Client: My target is a DsbA family protein from Streptomyces: MSDSSPVPPAAPVLDVWCDLQCSDCRSALDDLRALRARYGDRLELRLRHFPLEKHKHAFAAAQAAEEALEQGKGWAYAEAVLARVEELDRKGEPFLVGVAAELGLDAEEFDTALIDGRHILIVDADQAEGKAIGVTGTPTYVIDGQRLDGGKSQEGLRERAEEIVDRLLAGLDA

My starting minibinder is: DEPYDNKPDKVTVEVDGEEYIVRVVVANKKLYLRVAEYGRYKIVYFEEELTKEEAIELAKEEGKEFVEEILEEENQ

Predicted starting complex, target first:
């Protein structure tokens, strides 16, 4: 009796609390790939922003990913940035703009969004919500109100998420 | 939970005879500064609600320091 809203079956949502300058989030990309392969459209993965203050470019990267999301390539963008996190460390915002161009995003609109700070408040709100629900590091998965973090290895983090997803999907099929 | 206007302000700071534009957004007792030339952000936390005038003055002070930090990093 977790939800009071009787609507057509919707895919469960797994929130992935992420810092795009975080090497542990880079390591989680394999989990995301496996989750997509296993569940397809029966599971929605949603990027949530939790830029850590110690990472000089994480806040800008979060805004960039939000703009990419509005342009329909949010996860593709986030994954491309994480895969090359050393370039983000070294180059900062020019790297972020370059990734957008490589993905065929509207680079002029992308640059405008960063200059105007279009997504500052969205990233701030995510960070505040993450803190309020107990997120203290990245990556953190949240599904069905349950916060999962992997500690040192992230080993078992995907499997724990899968157990919850399987239970939720079984309930929908019943 | 009275953010200072959703429209970014701009302040100009001077470091070593050069002018830099700093964009300013205030939300949730935080000052978000972006140095336009470098696309770098700094978050300044404050304890009490600020008037617009106070936020602008803080942004000038913190923006100048931030530009100095960036320039120092660029020289390393």
């Amino acid at each position: 009796m977790s939800d009071s809203s009787p609507v057509p079956p919707a895919a469960p949502v797994l929130d992935v609390w992420c810092d795009l300058q975080c090497s542990d989030c880079r390591s989680a990309l394999d989990d995301l790939r496996a989750l997509r392969a296993r569940y397809g459209d029966r599971l929605e993965l949603r990027l949530r922003h939790f830029p850590l203050e110690k990472h000089k470019h994480a806040f800008a990267a979060a805004q960039a990913a939000e703009e990419a999301l509005e342009q329909g390539k949010g996860w593709a963008y986030a994954e491309a940035v994480l895969a090359r996190v050393e370039e983000l460390d070294r180059k900062g915002e020019p790297f972020l703009v370059g990734v957008a161009a490589e993905l065929g995003l509207d680079a002029e609109e992308f640059d405008t969004a960063l200059i105007d700070g279009r997504h500052i408040l969205i990233v701030d709100a995510d960070q505040a919500e993450g803190k309020a629900i107990g997120v203290t590091g990245t990556p953190t998965y949240v599904i069905d109100g349950q916060r999962l973090d992997g500690g040192k290895s992230q080993e078992g983090l995907r499997e724990r998420a899968e157990e919850i997803v399987d239970r939720l999907l079984a309930g929908l099929d019943a | 939970d009275e953010p200072y206007d959703n429209k970014p302000d701009k302040v100009t700071v001077e470091v070593d005879g050069e002018e830099y534009i700093v964009r300013v957004v205030v939300a949730n007792k935080k000052l978000y500064l972006r140095v336009a030339e470098y696309g770098r952000y700094k978050i300044v936390y404050f304890e009490e609600e600020l008037t617009k005038e106070e936020a602008i003055e803080l942004a000038k002070e913190e923006g100048k320091e931030f530009v100095e930090e960036i320039l120092e990093e660029e020289n390393q």

How does it sit on the target?

Consultant: Every structure and binding verdict here comes from prediction, not measurement. The binder lays its strands against a mostly helical patch. Its Tyr32 and Tyr41 both rest on target Phe59 and Ile120. Around them, binder Arg23, Lys30, Arg34 and Glu73 form salt bridges with target Asp116, Asp124, Glu93 and Lys56, respectively. Each trial mutates the binder and is judged against the reference, the best design so far.

Client: Would the Val25 to Ile variant bind less well than the starting design?

Consultant: No, it is predicted to bind about as well, so Val25 stays. On strand 2, it trades contact with target Ile120 for Gly117, while binder Tyr45 loses touch with target Glu53. The extra carbon seems merely to shift the contact.

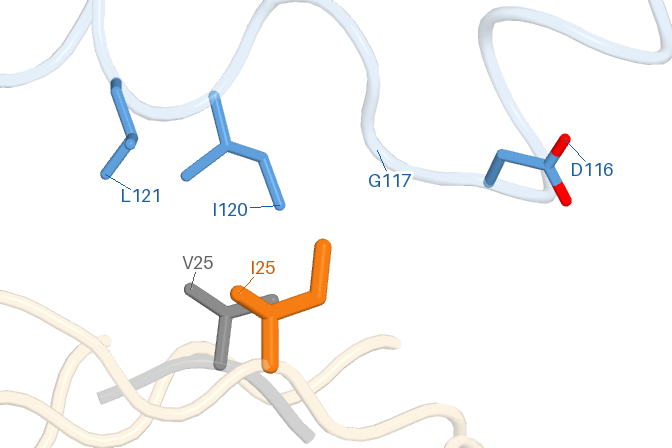
Val25 to Ile, with the old side chain gray, the new one orange, and target Asp116, Gly117, Ile120 and Leu121 blue. Dashes in these pictures mark polar contacts in a single prediction; the text counts only contacts that most of the models share.

Client: Is Tyr32 to Arg, together with Arg34 to Thr, likely to harm binding?

Consultant: Yes, the pair is predicted to be harmful and is dropped. On strand 3, Tyr32 covers a hydrophobic patch and hydrogen-bonds to target Asp124, while Arg34 pairs with target Glu93. With both replaced, the binder cannot be placed reliably, and neither mutation can be blamed alone.

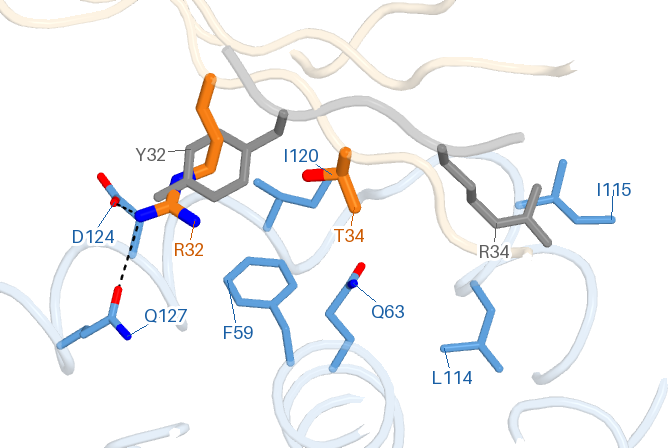
Tyr32 to Arg and Arg34 to Thr, with target Phe59, Ile115, Ile120 and Asp124.

Client: What happens to binding if I introduce Tyr45 to Arg?

Consultant: Predicted binding increases, making this the reference. The contacts don't explain why: this strand 4 position gives up its packing and hydrogen bond with target Glu53 and now sits near the like-charged target Lys131. Binder Asn28 also loses its hydrogen bond to target Asp124.

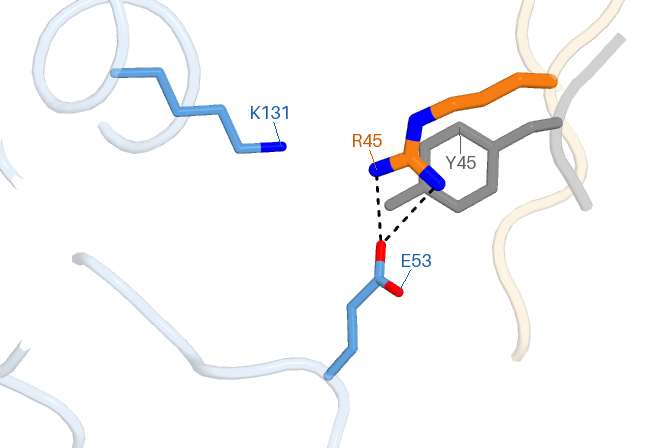
Tyr45 to Arg, with target Glu53 and Lys131.

Client: Would you class Tyr38 to Phe as affinity-enhancing, affinity-reducing or neutral?

Consultant: Neutral, as modelled, so Tyr38 stays. Neither ring makes lasting contact with the target from this loop, which suggests the hydroxyl matters little. Binder Arg40 picks up contact with target His57, without evident benefit.

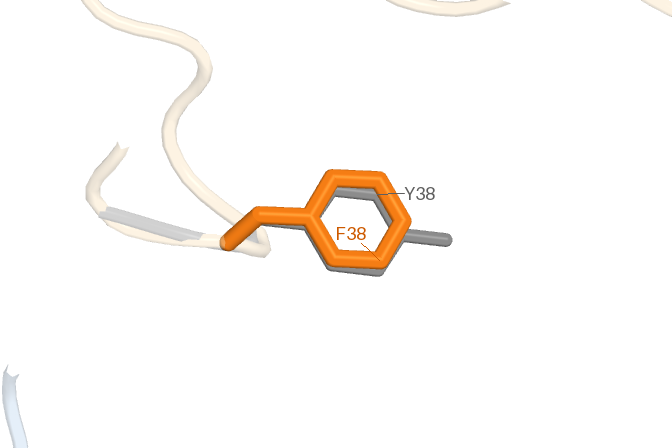
Tyr38 to Phe, with no target residue near enough to draw.

Client: I'm curious whether Arg34 to Ile holds the target more firmly than the reference does.

Consultant: No, far less firmly in the prediction, so Arg34 stays. Arginine lies against target Ile115 and bridges to Glu93, whereas the variant has no dependable binding position. A short, uncharged side chain probably cannot do both jobs.

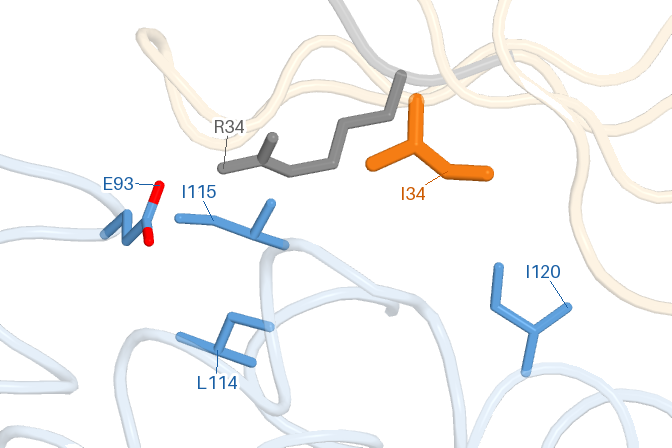
Arg34 to Ile, with target Glu93, Leu114, Ile115 and Ile120.

Client: Would Arg40 to Trp bind less well than the reference?

Consultant: Yes, it is expected to bind far less well and is discarded. Arg40, on strand 4, leans against target Lys56 despite their like charges. Tryptophan removes that repulsion, yet no convincing complex emerges. Perhaps the rigid ring cannot fit where a flexible chain does.

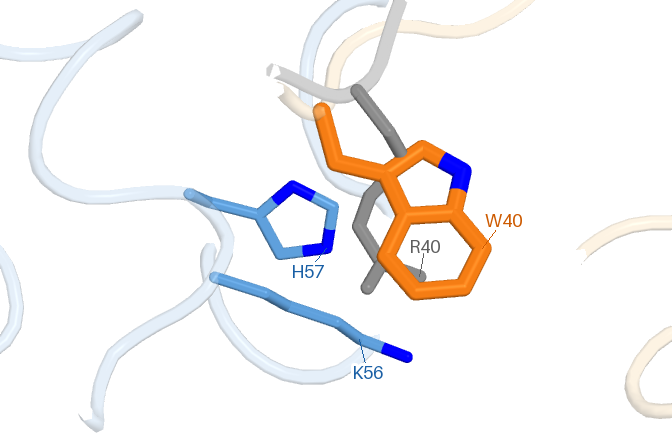
Arg40 to Trp, with target Lys56 and His57.

Client: Is Pro3 to Tyr plus Arg34 to Phe likely to be harmful?

Consultant: Yes, predicted binding weakens, and neither is kept. Tyr3 reaches from a loop to target Leu121, and Phe34 settles on target Asp116, Gly117 and Ile120. That packing may not repay the lost salt bridge to target Glu93, though the two mutations' effects aren't separated.

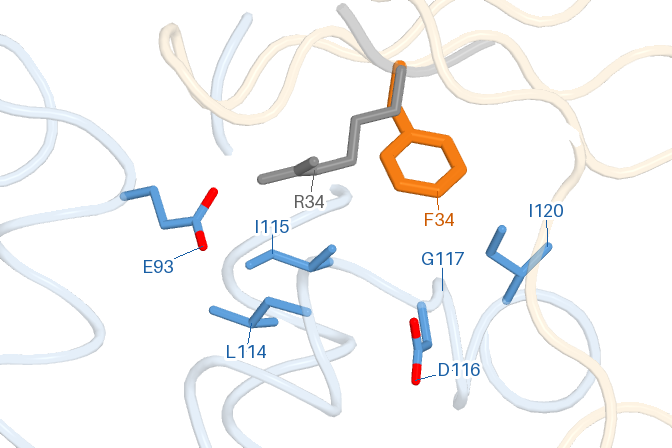
Arg34 to Phe, with target Glu93, Ile115, Asp116, Gly117 and Ile120.

Client: Suppose I introduce Lys30 to Arg and Ala55 to Leu. What happens?

Consultant: Computed binding decreases, so the reference stands. Position 30, on strand 3, keeps its salt bridge with target Asp124, and position 55, in the helix, has no stable target contact either way. Binder Arg23 loses contact with target Ile115, but which mutation is responsible is unclear.

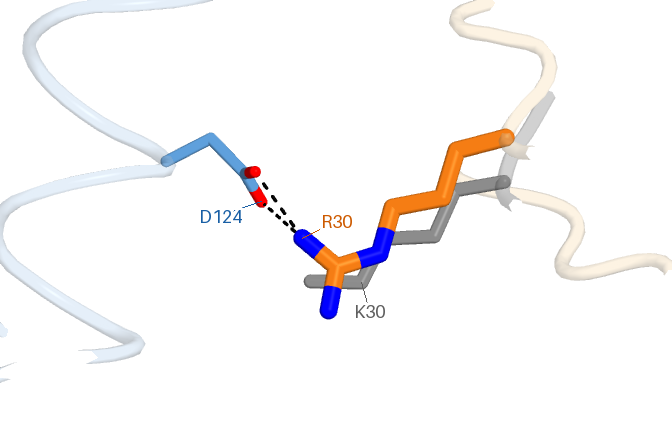
Lys30 to Arg, with target Asp124.

Client: How would you classify Tyr41 to Gln?

Consultant: As strongly affinity-reducing in the prediction, so it is dropped. From strand 4, Tyr41 nestles against target Phe59, Ala60, Gln63 and Ile120, hydrogen-bonding to Gln63 and the Leu114 backbone. The variant cannot be docked with confidence. Glutamine can hydrogen-bond too, so the missing ring is the likely problem.

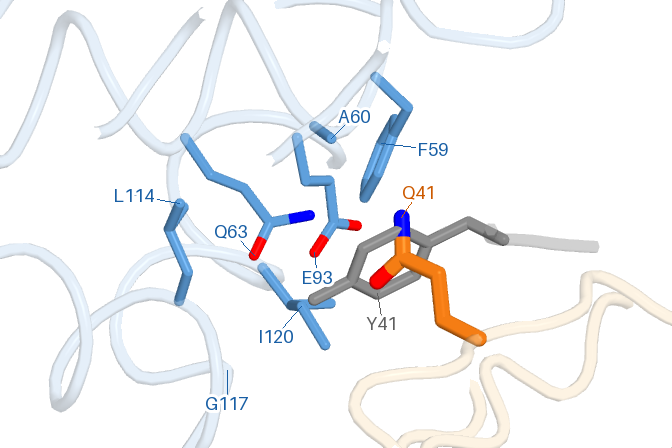
Tyr41 to Gln, with target Phe59, Ala60, Gln63, Leu114 and Ile120.

Client: Does Tyr41 to Glu leave the target bound more firmly?

Consultant: No, far less firmly as modelled, and Tyr41 stays. Again there is no trustworthy complex. Glutamate lacks the ring's packing surface, and burying its charge beside target Phe59 and Ile120 would probably be costly.

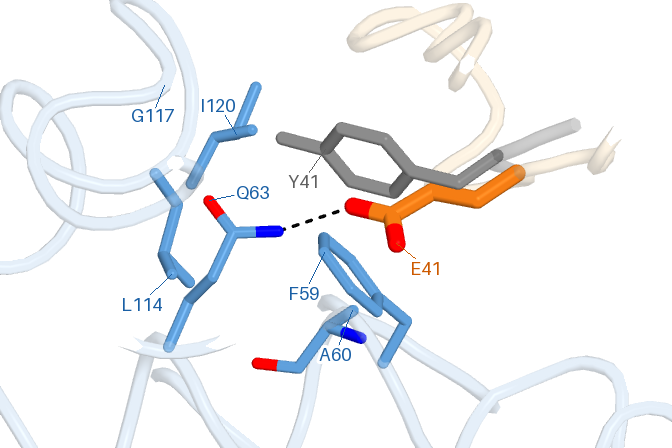
Tyr41 to Glu, with target Phe59, Ala60, Gln63 and Ile120.

Client: Would the Val22 to Ile variant bind less well?

Consultant: No, it is predicted to bind better and becomes the reference. Neither side chain steadily touches the target from this strand 2 position. Binder Arg40 gains contact with target His57, but that also accompanies the neutral Tyr38 to Phe. Better packing within the binder is one possible cause.

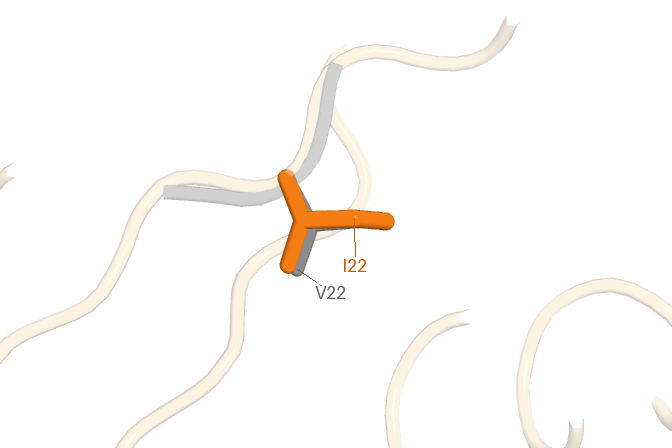
Val22 to Ile, with no target residue near enough to draw.

Client: Is Arg23 to Met with Tyr41 to Trp likely to hurt binding?

Consultant: No, the pair is predicted to be beneficial, and both carry forward. On strand 2, Arg23 rests on target Ile115, whereas Met23 only grazes Ile115 and Asp116. Trp41 keeps tyrosine's packing partners without its hydrogen bonds, and binder Pro8 loses contact with target Asp116. The larger ring may fill the site better, but neither mutation earns the credit alone.

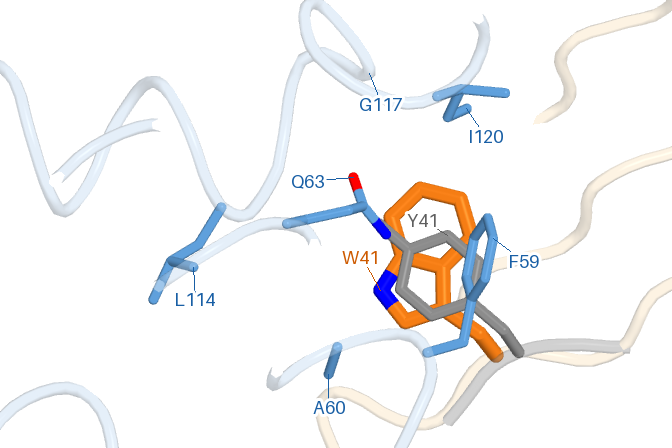
Tyr41 to Trp, with target Phe59, Ala60, Gln63 and Ile120.

Client: What happens if I change Arg45 back to Tyr?

Consultant: Predicted binding decreases, so Arg45 stays. In the current reference it forms a salt bridge with target Glu53, though still near Lys131, while tyrosine finds no lasting contact. That charge pairing plausibly favors arginine here.

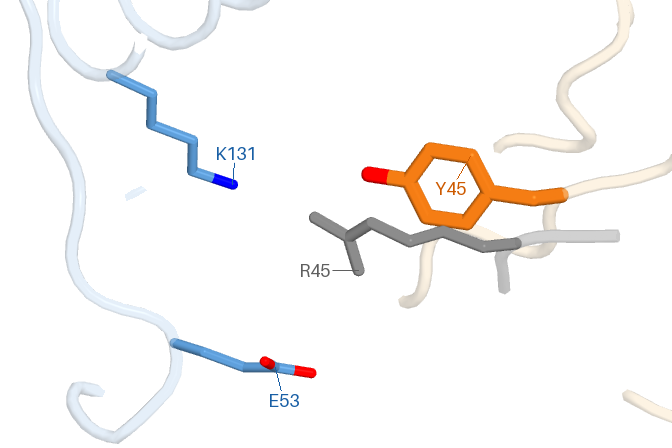
Arg45 to Tyr, with target Glu53 and Lys131.

Client: Is Val25 to Phe affinity-enhancing, affinity-reducing or neutral?

Consultant: Affinity-enhancing, by prediction, and it joins the reference. Valine touches only target Ile120, while phenylalanine keeps that contact and adds Asp116 and Gly117. The broad ring seems to span a surface that isoleucine covers only in part.

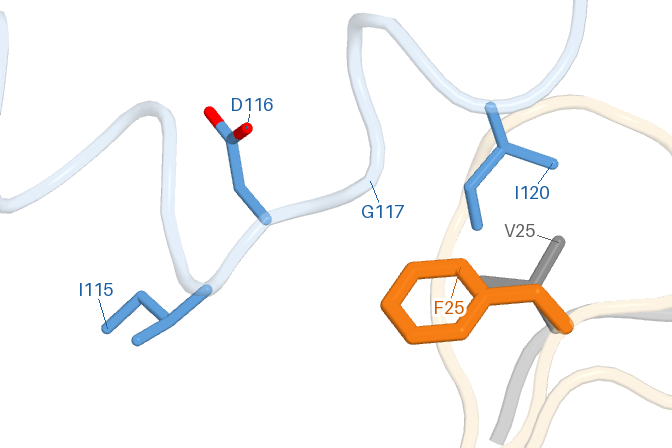
Val25 to Phe, with target Ile115, Asp116, Gly117 and Ile120.

Client: I wonder whether Val24 to Ile gives a firmer hold.

Consultant: No, the modelled hold is about as firm, so Val24 stays. Neither residue engages the target steadily. Neighboring side chains on a strand point opposite ways, so this one probably faces away from the interface.

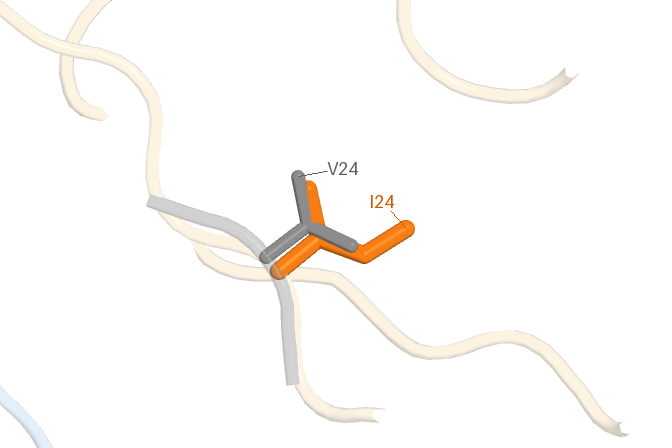
Val24 to Ile, with no target residue near enough to draw.

Client: Would Lys30 to Tyr bind less well than the reference?

Consultant: Yes, it is expected to bind less well, and Lys30 stays. Tyrosine forfeits the salt bridge to target Asp124 and finds no stable partner, which probably explains the decline. New contacts from binder Met23 to target Ile115, and binder Arg40 to target His57, apparently don't compensate.

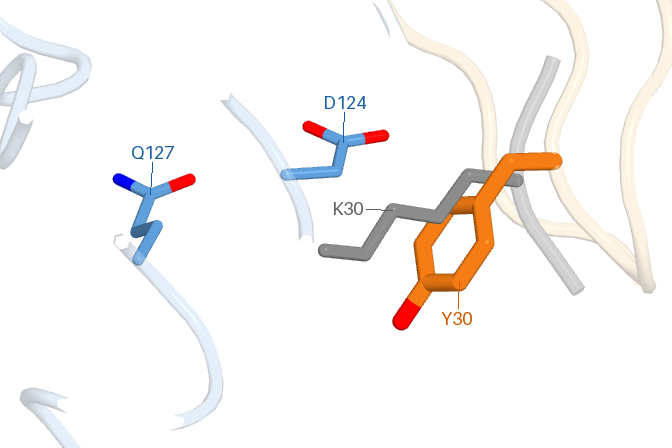
Lys30 to Tyr, with target Asp124 and Gln127.

Client: Which design comes out best overall?

Consultant: The one carrying Val22 to Ile, Arg23 to Met, Val25 to Phe, Tyr41 to Trp and Tyr45 to Arg. It is predicted to bind far better than the start, with a confidently modelled interface. Its sequence is: DEPYDNKPDKVTVEVDGEEYIIMVFVANKKLYLRVAEYGRWKIVRFEEELTKEEAIELAKEEGKEFVEEILEEENQ

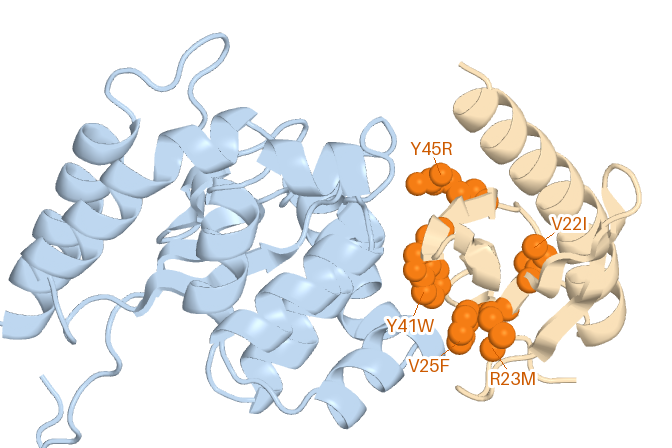
The whole final complex, with the target pale blue, the binder pale orange, and side chains that differ from the start as orange spheres.

Client: So what does this target want from a binder?

Consultant: The predictions favor an aromatic center: binder Tyr32 and a large ring at 41 over target Phe59 and Ile120, with binder Phe25 across target Asp116, Gly117 and Ile120. Around it they favor complementary charges, with binder Lys30, Arg34 and Arg45 meeting target Asp124, Glu93 and Glu53. Binder Glu73 also pairs with target Lys56, though no trial tests it, and binder Ile22 seems to help indirectly.

They argue against glutamine or glutamate at 41, tryptophan in place of the flexible Arg40, and trading the salt bridges at 30, 34 or 45 for hydrophobic or aromatic side chains.